Designing a minibinder against an AraC-type arabinose-binding/dimerisation domain

A phenylalanine on one of the target's strands offers an aromatic surface to a binder, within a site that also takes in loops rich in lysine and arginine. The target is a bacterial AraC-type arabinose-binding/dimerisation domain-containing protein, and the design is a helical minibinder of 68 residues. All structures and binding effects described here are computed, not measured.

Target sequence: MKVIDTKSQIAFTSEAKNSFIIFDSDQARLAMFCSEAGQGVKKCRSNSRVIMTVLEGKGIFLTDDKEVEGGPGSIIIWEPGESHGYIAKTRLVFVATIAPRP

Starting binder sequence: SVSARAMEIFLRMLYHMGALTDEEYEEAIRAVRSGRNPERQVLEALRRKGEEGLVEEFEEFLEERRRQ

In silico complex, binder last:
Amino acid sequence: MKVIDTKSQIAFTSEAKNSFIIFDSDQARLAMFCSEAGQGVKKCRSNSRVIMTVLEGKGIFLTDDKEVEGGPGSIIIWEPGESHGYIAKTRLVFVATIAPRP
Amino acid sequence: SVSARAMEIFLRMLYHMGALTDEEYEEAIRAVRSGRNPERQVLEALRRKGEEGLVEEFEEFLEERRRQ
Repeated sequence: MKVIDTKSQIAFTSEAKNSFIIFDSDQARLAMFCSEAGQGVKKCRSNSRVIMTVLEGKGIFLTDDKEVEGGPGSIIIWEPGESHGYIAKTRLVFVATIAPRP
Repeated sequence: SVSARAMEIFLRMLYHMGALTDEEYEEAIRAVRSGRNPERQVLEALRRKGEEGLVEEFEEFLEERRRQ
């Protein structure tokens, strides 16, 4: 069993979106992303299922034809192969779960 | 400099989100740390995967870096 305290790992940088691996296995990778307002990823795809769990801030979460706002406690789930992305509206912290490992 | 650091942060983000394989990431990071430019190899890897959105993101990142 592993326990990870995400609050102690939050860090931002102005150069680019900041990220950290917090857990990595064949069955799943968990990575934390820390974005300043305006940072994000417009569109990408994964053969794995992508789940973003918002811890702090607000963002717009995207697929090809839809966008939704998410804040603390939001869980956004994309299907394998579905276009996914986000844009931070404020400072935004989320954990991305990618299963299986990409 | 800021550009080398920014490149490593961007490459790390690509790797963490699963856009680069272990091997692709290791080669790109090795290139940056050796003072070499990983741009072409990273663009080729993303194009091979059909990640046109990430190609655009990386090109925009590179363009901003050249302006600064």

The binder's first helix lays Ile9, Met13, His16 and Met17 across the site, with both methionines against target Phe33. From the fourth helix, Glu57 and Glu60 pair with target Lys17 and Lys42. Each trial makes a substitution in the baseline, the best design up to that point.

Trial 1 changes binder histidine 16 to lysine, which is predicted to reduce affinity sharply compared with the baseline. His16 hydrogen bonds to target Ser19 and rests against the strand from Ser19 to Ile21, whereas the lysine variant cannot be placed reliably. A flexible, charged chain probably makes a poor replacement for a ring on this partly nonpolar surface.

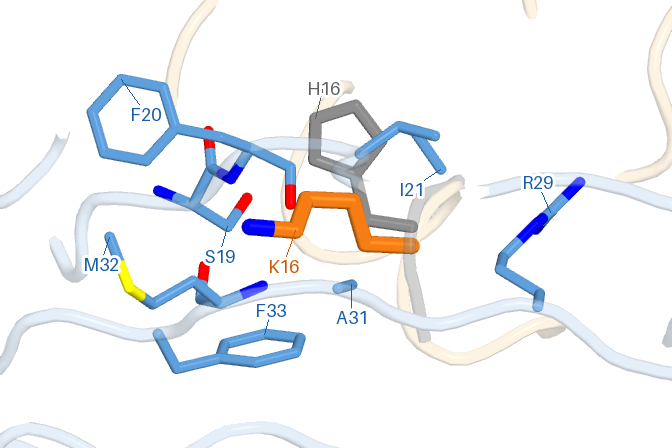
Histidine 16 to lysine, overlaid on the earlier pose, with the old side chain gray, the new one orange and target residues including Ser19, Ile21 and Phe33 blue. In every panel, a dashed line is a polar contact in that particular model; the text counts only contacts that most of the models share.

Trial 2 takes binder isoleucine 9 to leucine, and predicted binding goes down. Ile9 lies against Thr13 and Ala16 in a target loop, and no dependable complex emerges with leucine. The side chains match in size, so the difference may lie in where they branch.

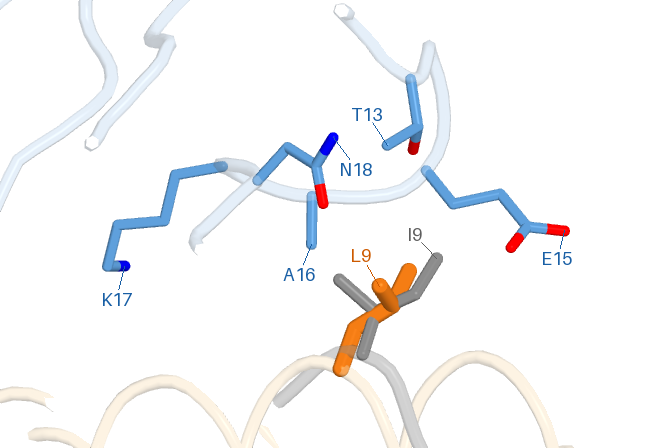
Isoleucine 9 to leucine beside target Thr13, Glu15 and Ala16.

In trial 3, phenylalanine 61 to tyrosine is predicted to leave the design a poorer binder than the baseline. Phe61, on the binder's fourth helix, only grazes target Glu15, and the variant's position on the target is uncertain. So slight a contact does not explain the cost of an added hydroxyl.

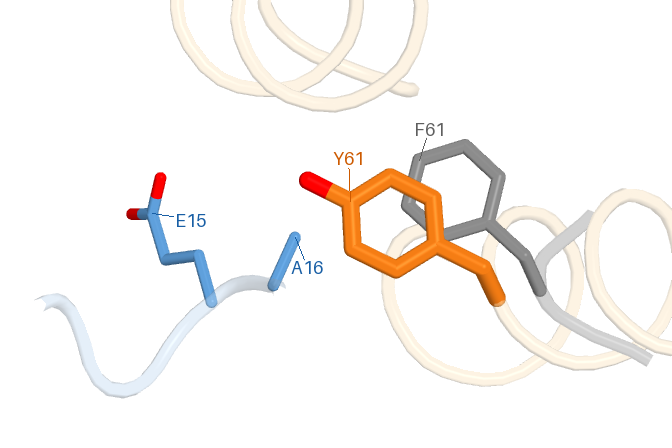
Phenylalanine 61 to tyrosine near target Glu15 and Ala16.

For trial 4, the model says that changing binder histidine 16 to leucine weakens the interface. The variant yields no trustworthy arrangement to inspect. Leucine's side chain cannot reproduce the hydrogen bond to target Ser19, which suggests that nonpolar bulk alone is insufficient here.

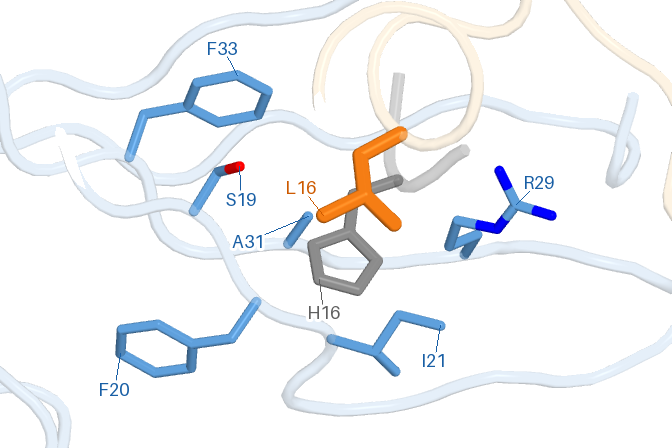
Histidine 16 to leucine with target Ser19, Phe20 and Ile21.

The modeling in trial 5 suggests that changing binder methionine 17 to lysine loosens binding greatly. Met17 nestles among target Phe33, Val41 and Cys44, while the lysine variant finds no convincing fit. Lysine has a similar reach, but burying its charge in this hydrophobic patch is likely to be costly.

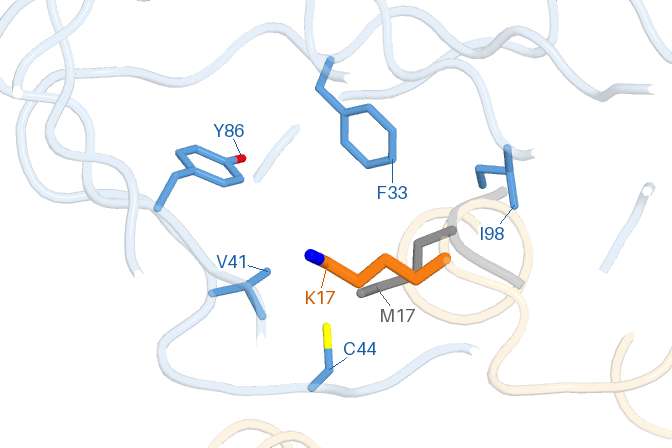
Methionine 17 to lysine, overlaid on the earlier pose, among target Phe33, Val41 and Cys44.

Trial 6 changes binder histidine 16 to tyrosine and is predicted to reduce affinity. Histidine's fit along target Ser19, Phe20 and Ile21 gives way to an uncertain placement. An aromatic ring is apparently not enough, perhaps because tyrosine is longer and holds its polar group in a different place.

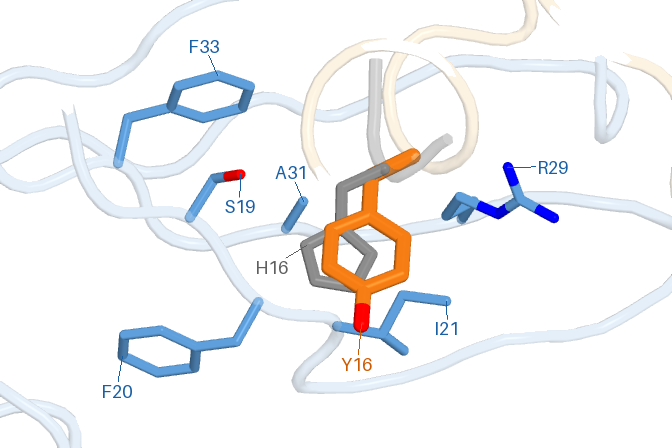
Histidine 16 to tyrosine beside target Ser19, Ile21 and Phe33.

Trial 7 takes binder glutamate 57 to arginine, and predicted binding falls steeply. Glu57 forms a salt bridge with target Lys17 and a hydrogen bond to the backbone of target Lys42. The variant has no reliable bound structure, but repulsion between arginine and these lysines is a plausible cause. The starting design is still the baseline.

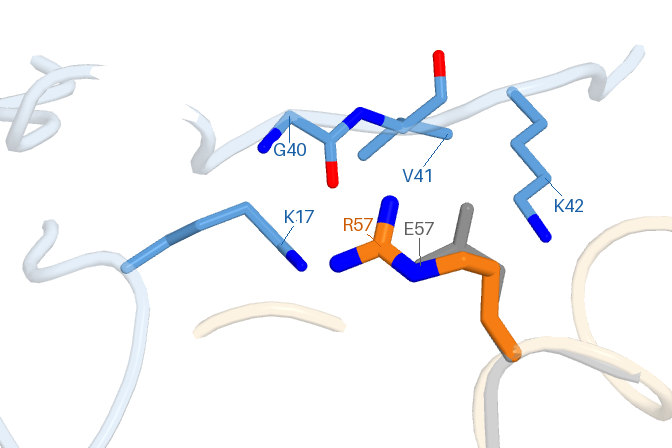
Glutamate 57 to arginine, overlaid on the earlier pose, near target Lys17 and Lys42.

In trial 8, glutamate 57 to serine is predicted to make the design a better binder. Ser57 gives up glutamate's contacts and hydrogen bonds to the backbone of target Lys43 as the binder repositions. Binder Met13 leaves target Lys17 for Gly40, Val41 and Tyr86, binder Ile9 parts from target Thr13, and binder Tyr15 loses its backbone hydrogen bond to target Arg29. A short polar side chain may suit this loop better, although the wider rearrangement obscures the cause. Ser57 is carried forward.

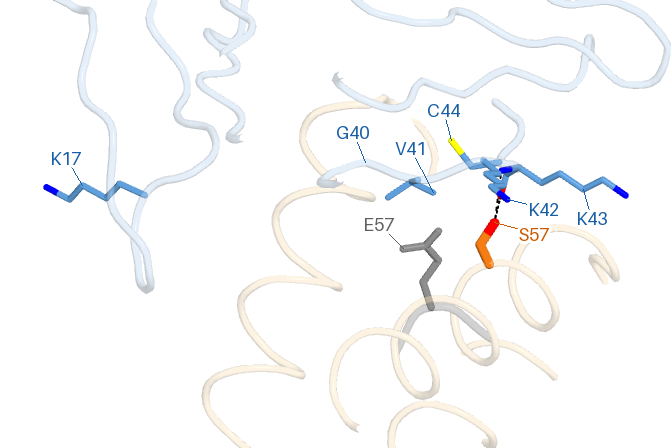
Glutamate 57 to serine with target Lys17, Lys42 and Lys43.

For trial 9, the model says that changing binder glycine 18 to tyrosine severely weakens the interface. Gly18 sits in the loop after the first helix and makes a backbone hydrogen bond to target Ser46. The variant cannot be positioned with any certainty, possibly because the turn needs glycine's backbone freedom or has no room for a ring.

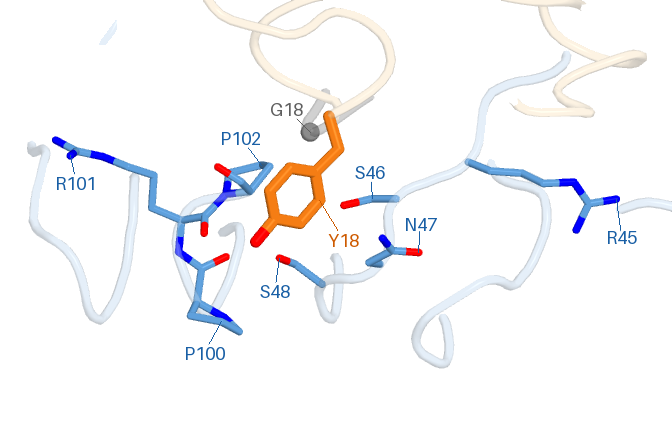
Glycine 18 to tyrosine, overlaid on the earlier pose, near target Arg45, Ser46 and Pro102.

The modeled complex in trial 10 suggests that changing binder arginine 5 to alanine makes little difference to binding. Arg5, on the first helix, pairs with target Glu15 in the starting design but has no lasting partner in the Ser57 baseline. Alanine has none either, so there seems to be little to lose in this orientation. The baseline keeps Arg5.

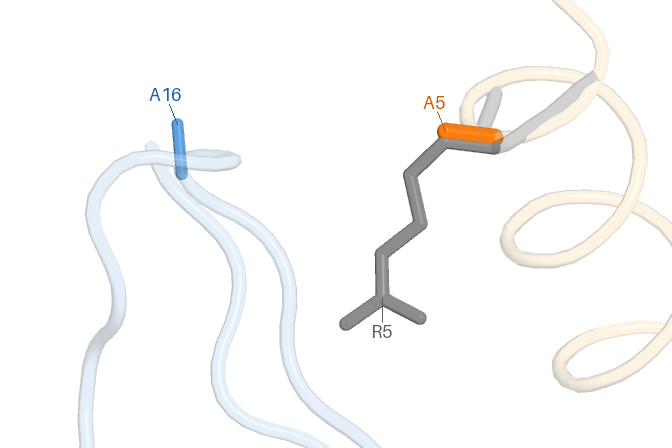
Arginine 5 to alanine near target Ala16.

Trial 11 changes binder histidine 16 to asparagine and is predicted to reduce affinity greatly. Asparagine keeps the hydrogen bond to target Ser19 but loses the ring's packing, which in this baseline covers target Ser19, Phe20, Ile21, Ala31 and Phe33. Binder Tyr15 gains contacts with target Ile21 and Arg29, while binder Met13 and Met17 lose target Gly40 and Met52, respectively. Taken with lysine, leucine and tyrosine, this suggests that position 16 needs a compact ring and a hydrogen bond together.

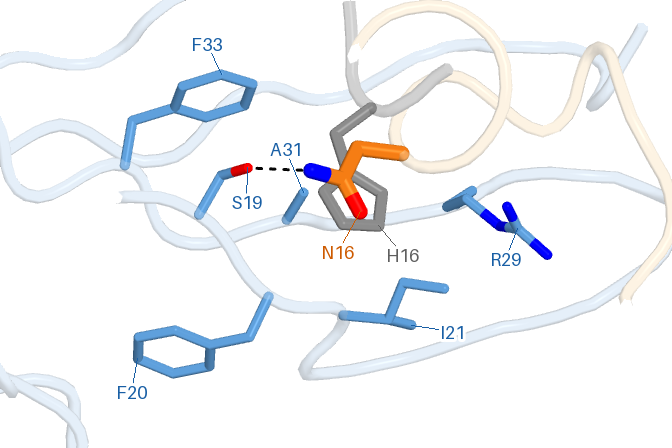
Histidine 16 to asparagine with target Ser19, Phe20, Ile21, Ala31 and Phe33.

Trial 12 takes binder glutamate 51 to arginine, and predicted binding drops a long way. In the baseline this loop residue only brushes target Arg45, and the variant settles into no credible complex. The lost contact is too faint to account for the drop, though a positive charge beside Arg45 could be repelled.

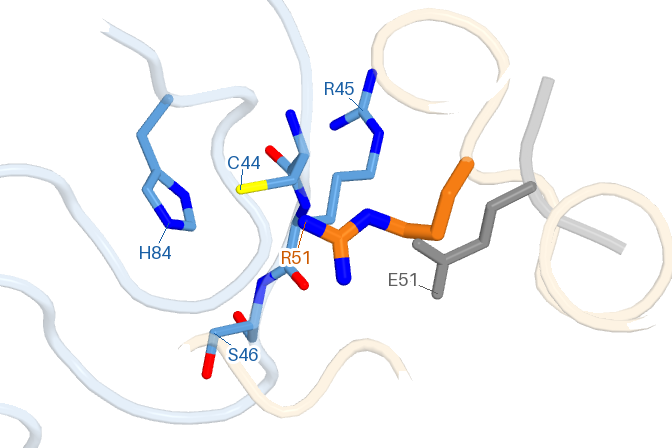
Glutamate 51 to arginine, overlaid on the earlier pose, beside target Cys44 and Arg45.

In trial 13, alanine 19 to tyrosine is predicted to leave the design a poorer binder. This binder loop residue trades contact with target Cys44 for packing against target Ser46 and Pro102 and a hydrogen bond to His84. The binder moves, its Met13 loses target Gly40 and Tyr86, and its Tyr15 switches to a backbone hydrogen bond with target Arg29. Accommodating the ring may cost more than its new contacts return.

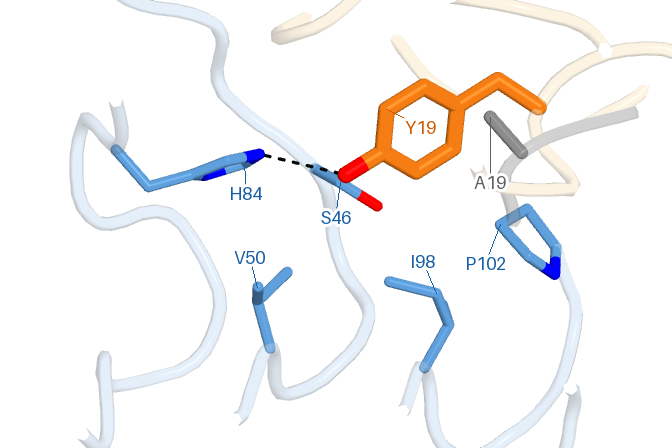
Alanine 19 to tyrosine, with the old binder overlaid on the new pose, near target Ser46, His84 and Pro102.

For trial 14, the model says that changing binder arginine 12 to glutamine leaves the interface about as strong as before. From the first helix, Arg12 skims target Ala16 and Ser19, and glutamine skims only Ser19. Neither appears to contribute much in this orientation, and Arg12 stays.

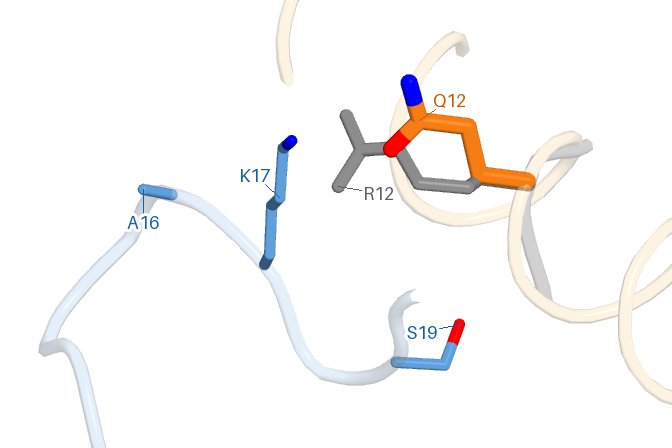
Arginine 12 to glutamine beside target Ala16, Lys17 and Ser19.

The modeled complex in trial 15 suggests that changing binder glutamate 64 to arginine does not appreciably alter binding. Neither side chain, on the fourth helix, engages the target consistently. The binder nevertheless moves: its Met13 loses target Gly40, Val41 and Tyr86, while its Tyr15, Glu51 and Leu54 gain contacts with target Arg29, Arg45 and Val41, respectively. These changes may offset one another, and Glu64 stays.

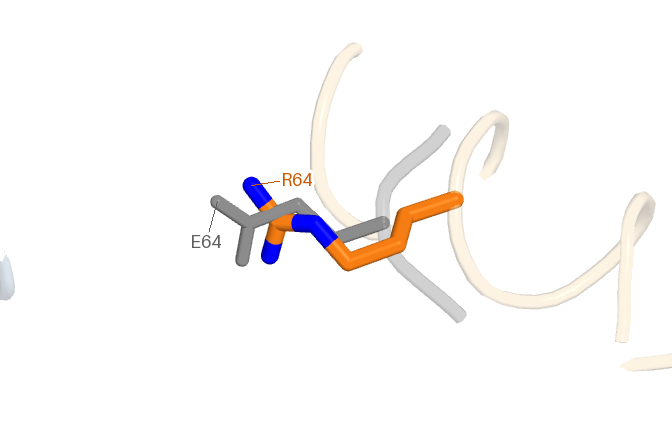
Glutamate 64 to arginine, with the old binder overlaid on the new pose and no target residue close enough to draw.

Trial 16 changes binder serine 57 to aspartate, which is predicted to enhance affinity over the baseline. In place of serine's hydrogen bond to target Lys43, aspartate forms salt bridges with target Lys17 and Lys42, lies against Lys42 and hydrogen bonds to its backbone. As the binder resettles, its Ala6, Ile9 and Phe10 meet target Glu15, Thr13 and Ala16, and its Met13 withdraws from target Gly40, Val41 and Tyr86. Aspartate plausibly combines a short reach, like serine's, with the complementary charge that glutamate carries on a longer chain. Asp57 is carried forward.

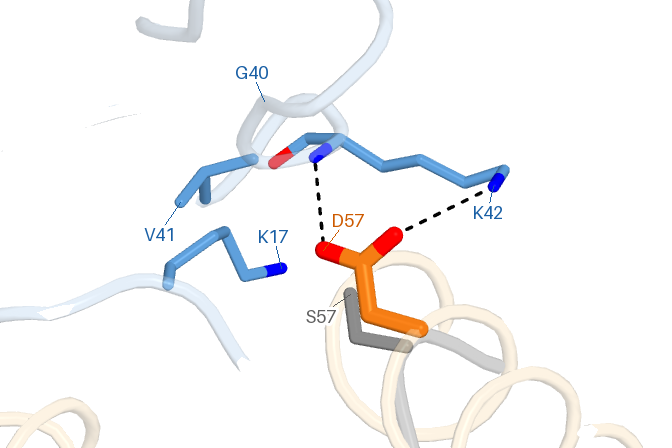
Serine 57 to aspartate, with the old binder overlaid on the new pose, beside target Lys17 and Lys42.

Trial 17 takes binder methionine 13 to glycine, and predicted binding goes up. Met13 rests against target Lys17 and Phe33, whereas glycine makes only glancing contact with target Ser19 and Phe33. The contacts do not explain the gain, and glycine usually destabilizes a helix. Relief of crowding is one possibility. Gly13 joins Asp57 in the baseline.

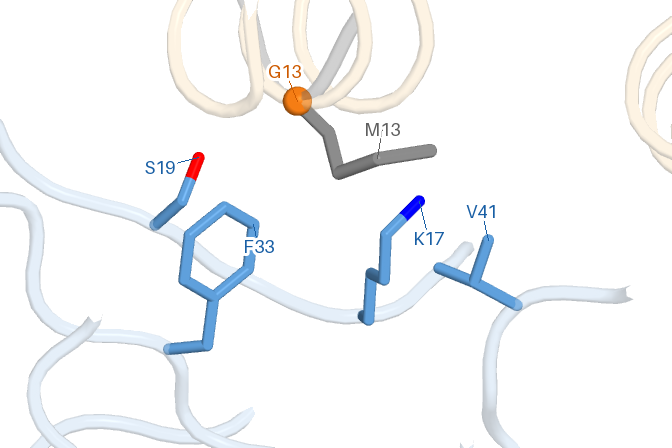
Methionine 13 to glycine with target Lys17, Ser19, Phe33 and Val41.

In trial 18, isoleucine 9 to arginine is predicted to leave the design a much poorer binder. Packing against target Thr13 gives way to marginal contacts with Thr13, Glu15, Lys17 and Asn18. The binder reorients, so that its Ala6, Phe10 and Arg12 lose target Glu15, Ala16 and Asn18, although its Tyr15 gains packing with target Arg29 and its His16 with target Ala31 and Phe33. The long, charged chain probably disturbs the seating of the first helix against the target loop. Ile9 stays.

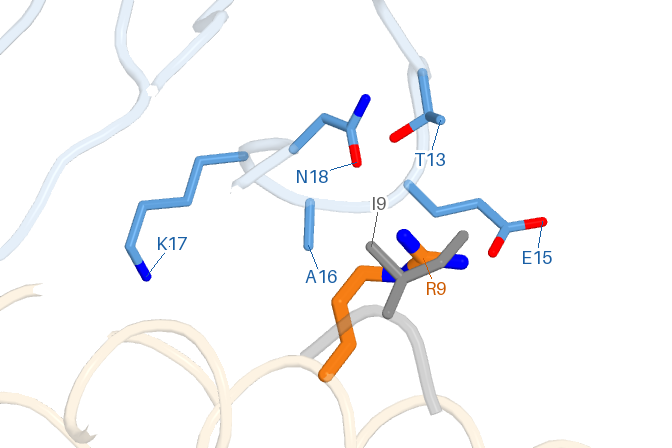
Isoleucine 9 to arginine beside target Thr13, Glu15, Lys17 and Asn18.

The best design overall comes from trial 17. It differs from the start by methionine 13 to glycine and glutamate 57 to aspartate, and it is predicted to bind far better, with a confidently modeled interface.

Final binder sequence: SVSARAMEIFLRGLYHMGALTDEEYEEAIRAVRSGRNPERQVLEALRRKGEEGLVEDFEEFLEERRRQ

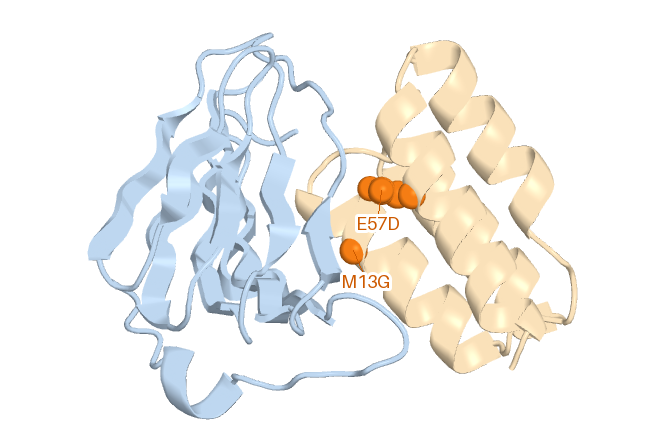
The whole final complex, with the target pale blue, the binder pale orange and the changes from the start as orange spheres.

For this target, the predictions favor a first helix that presents histidine at position 16 to target Ser19, Phe20 and Ile21, methionine at 17 to target Phe33 and Val41, and isoleucine at 9 to target Thr13. They prefer glycine to methionine at binder position 13, though other small residues are untested. On the fourth helix they favor a short acidic side chain at 57, which joins binder Glu60 at target Lys42. Binder Tyr15 and Asp22 also hold target Arg101 in the model, but their importance is untested, while positions 5, 12 and 64 tolerate the substitutions tried in the Ser57 baseline. The predictions disfavor added positive charge at binder positions 9, 16, 17, 51 and 57, tyrosine at 18, 19 or 61, and every replacement tried for the compact, hydrogen-bonding ring of His16.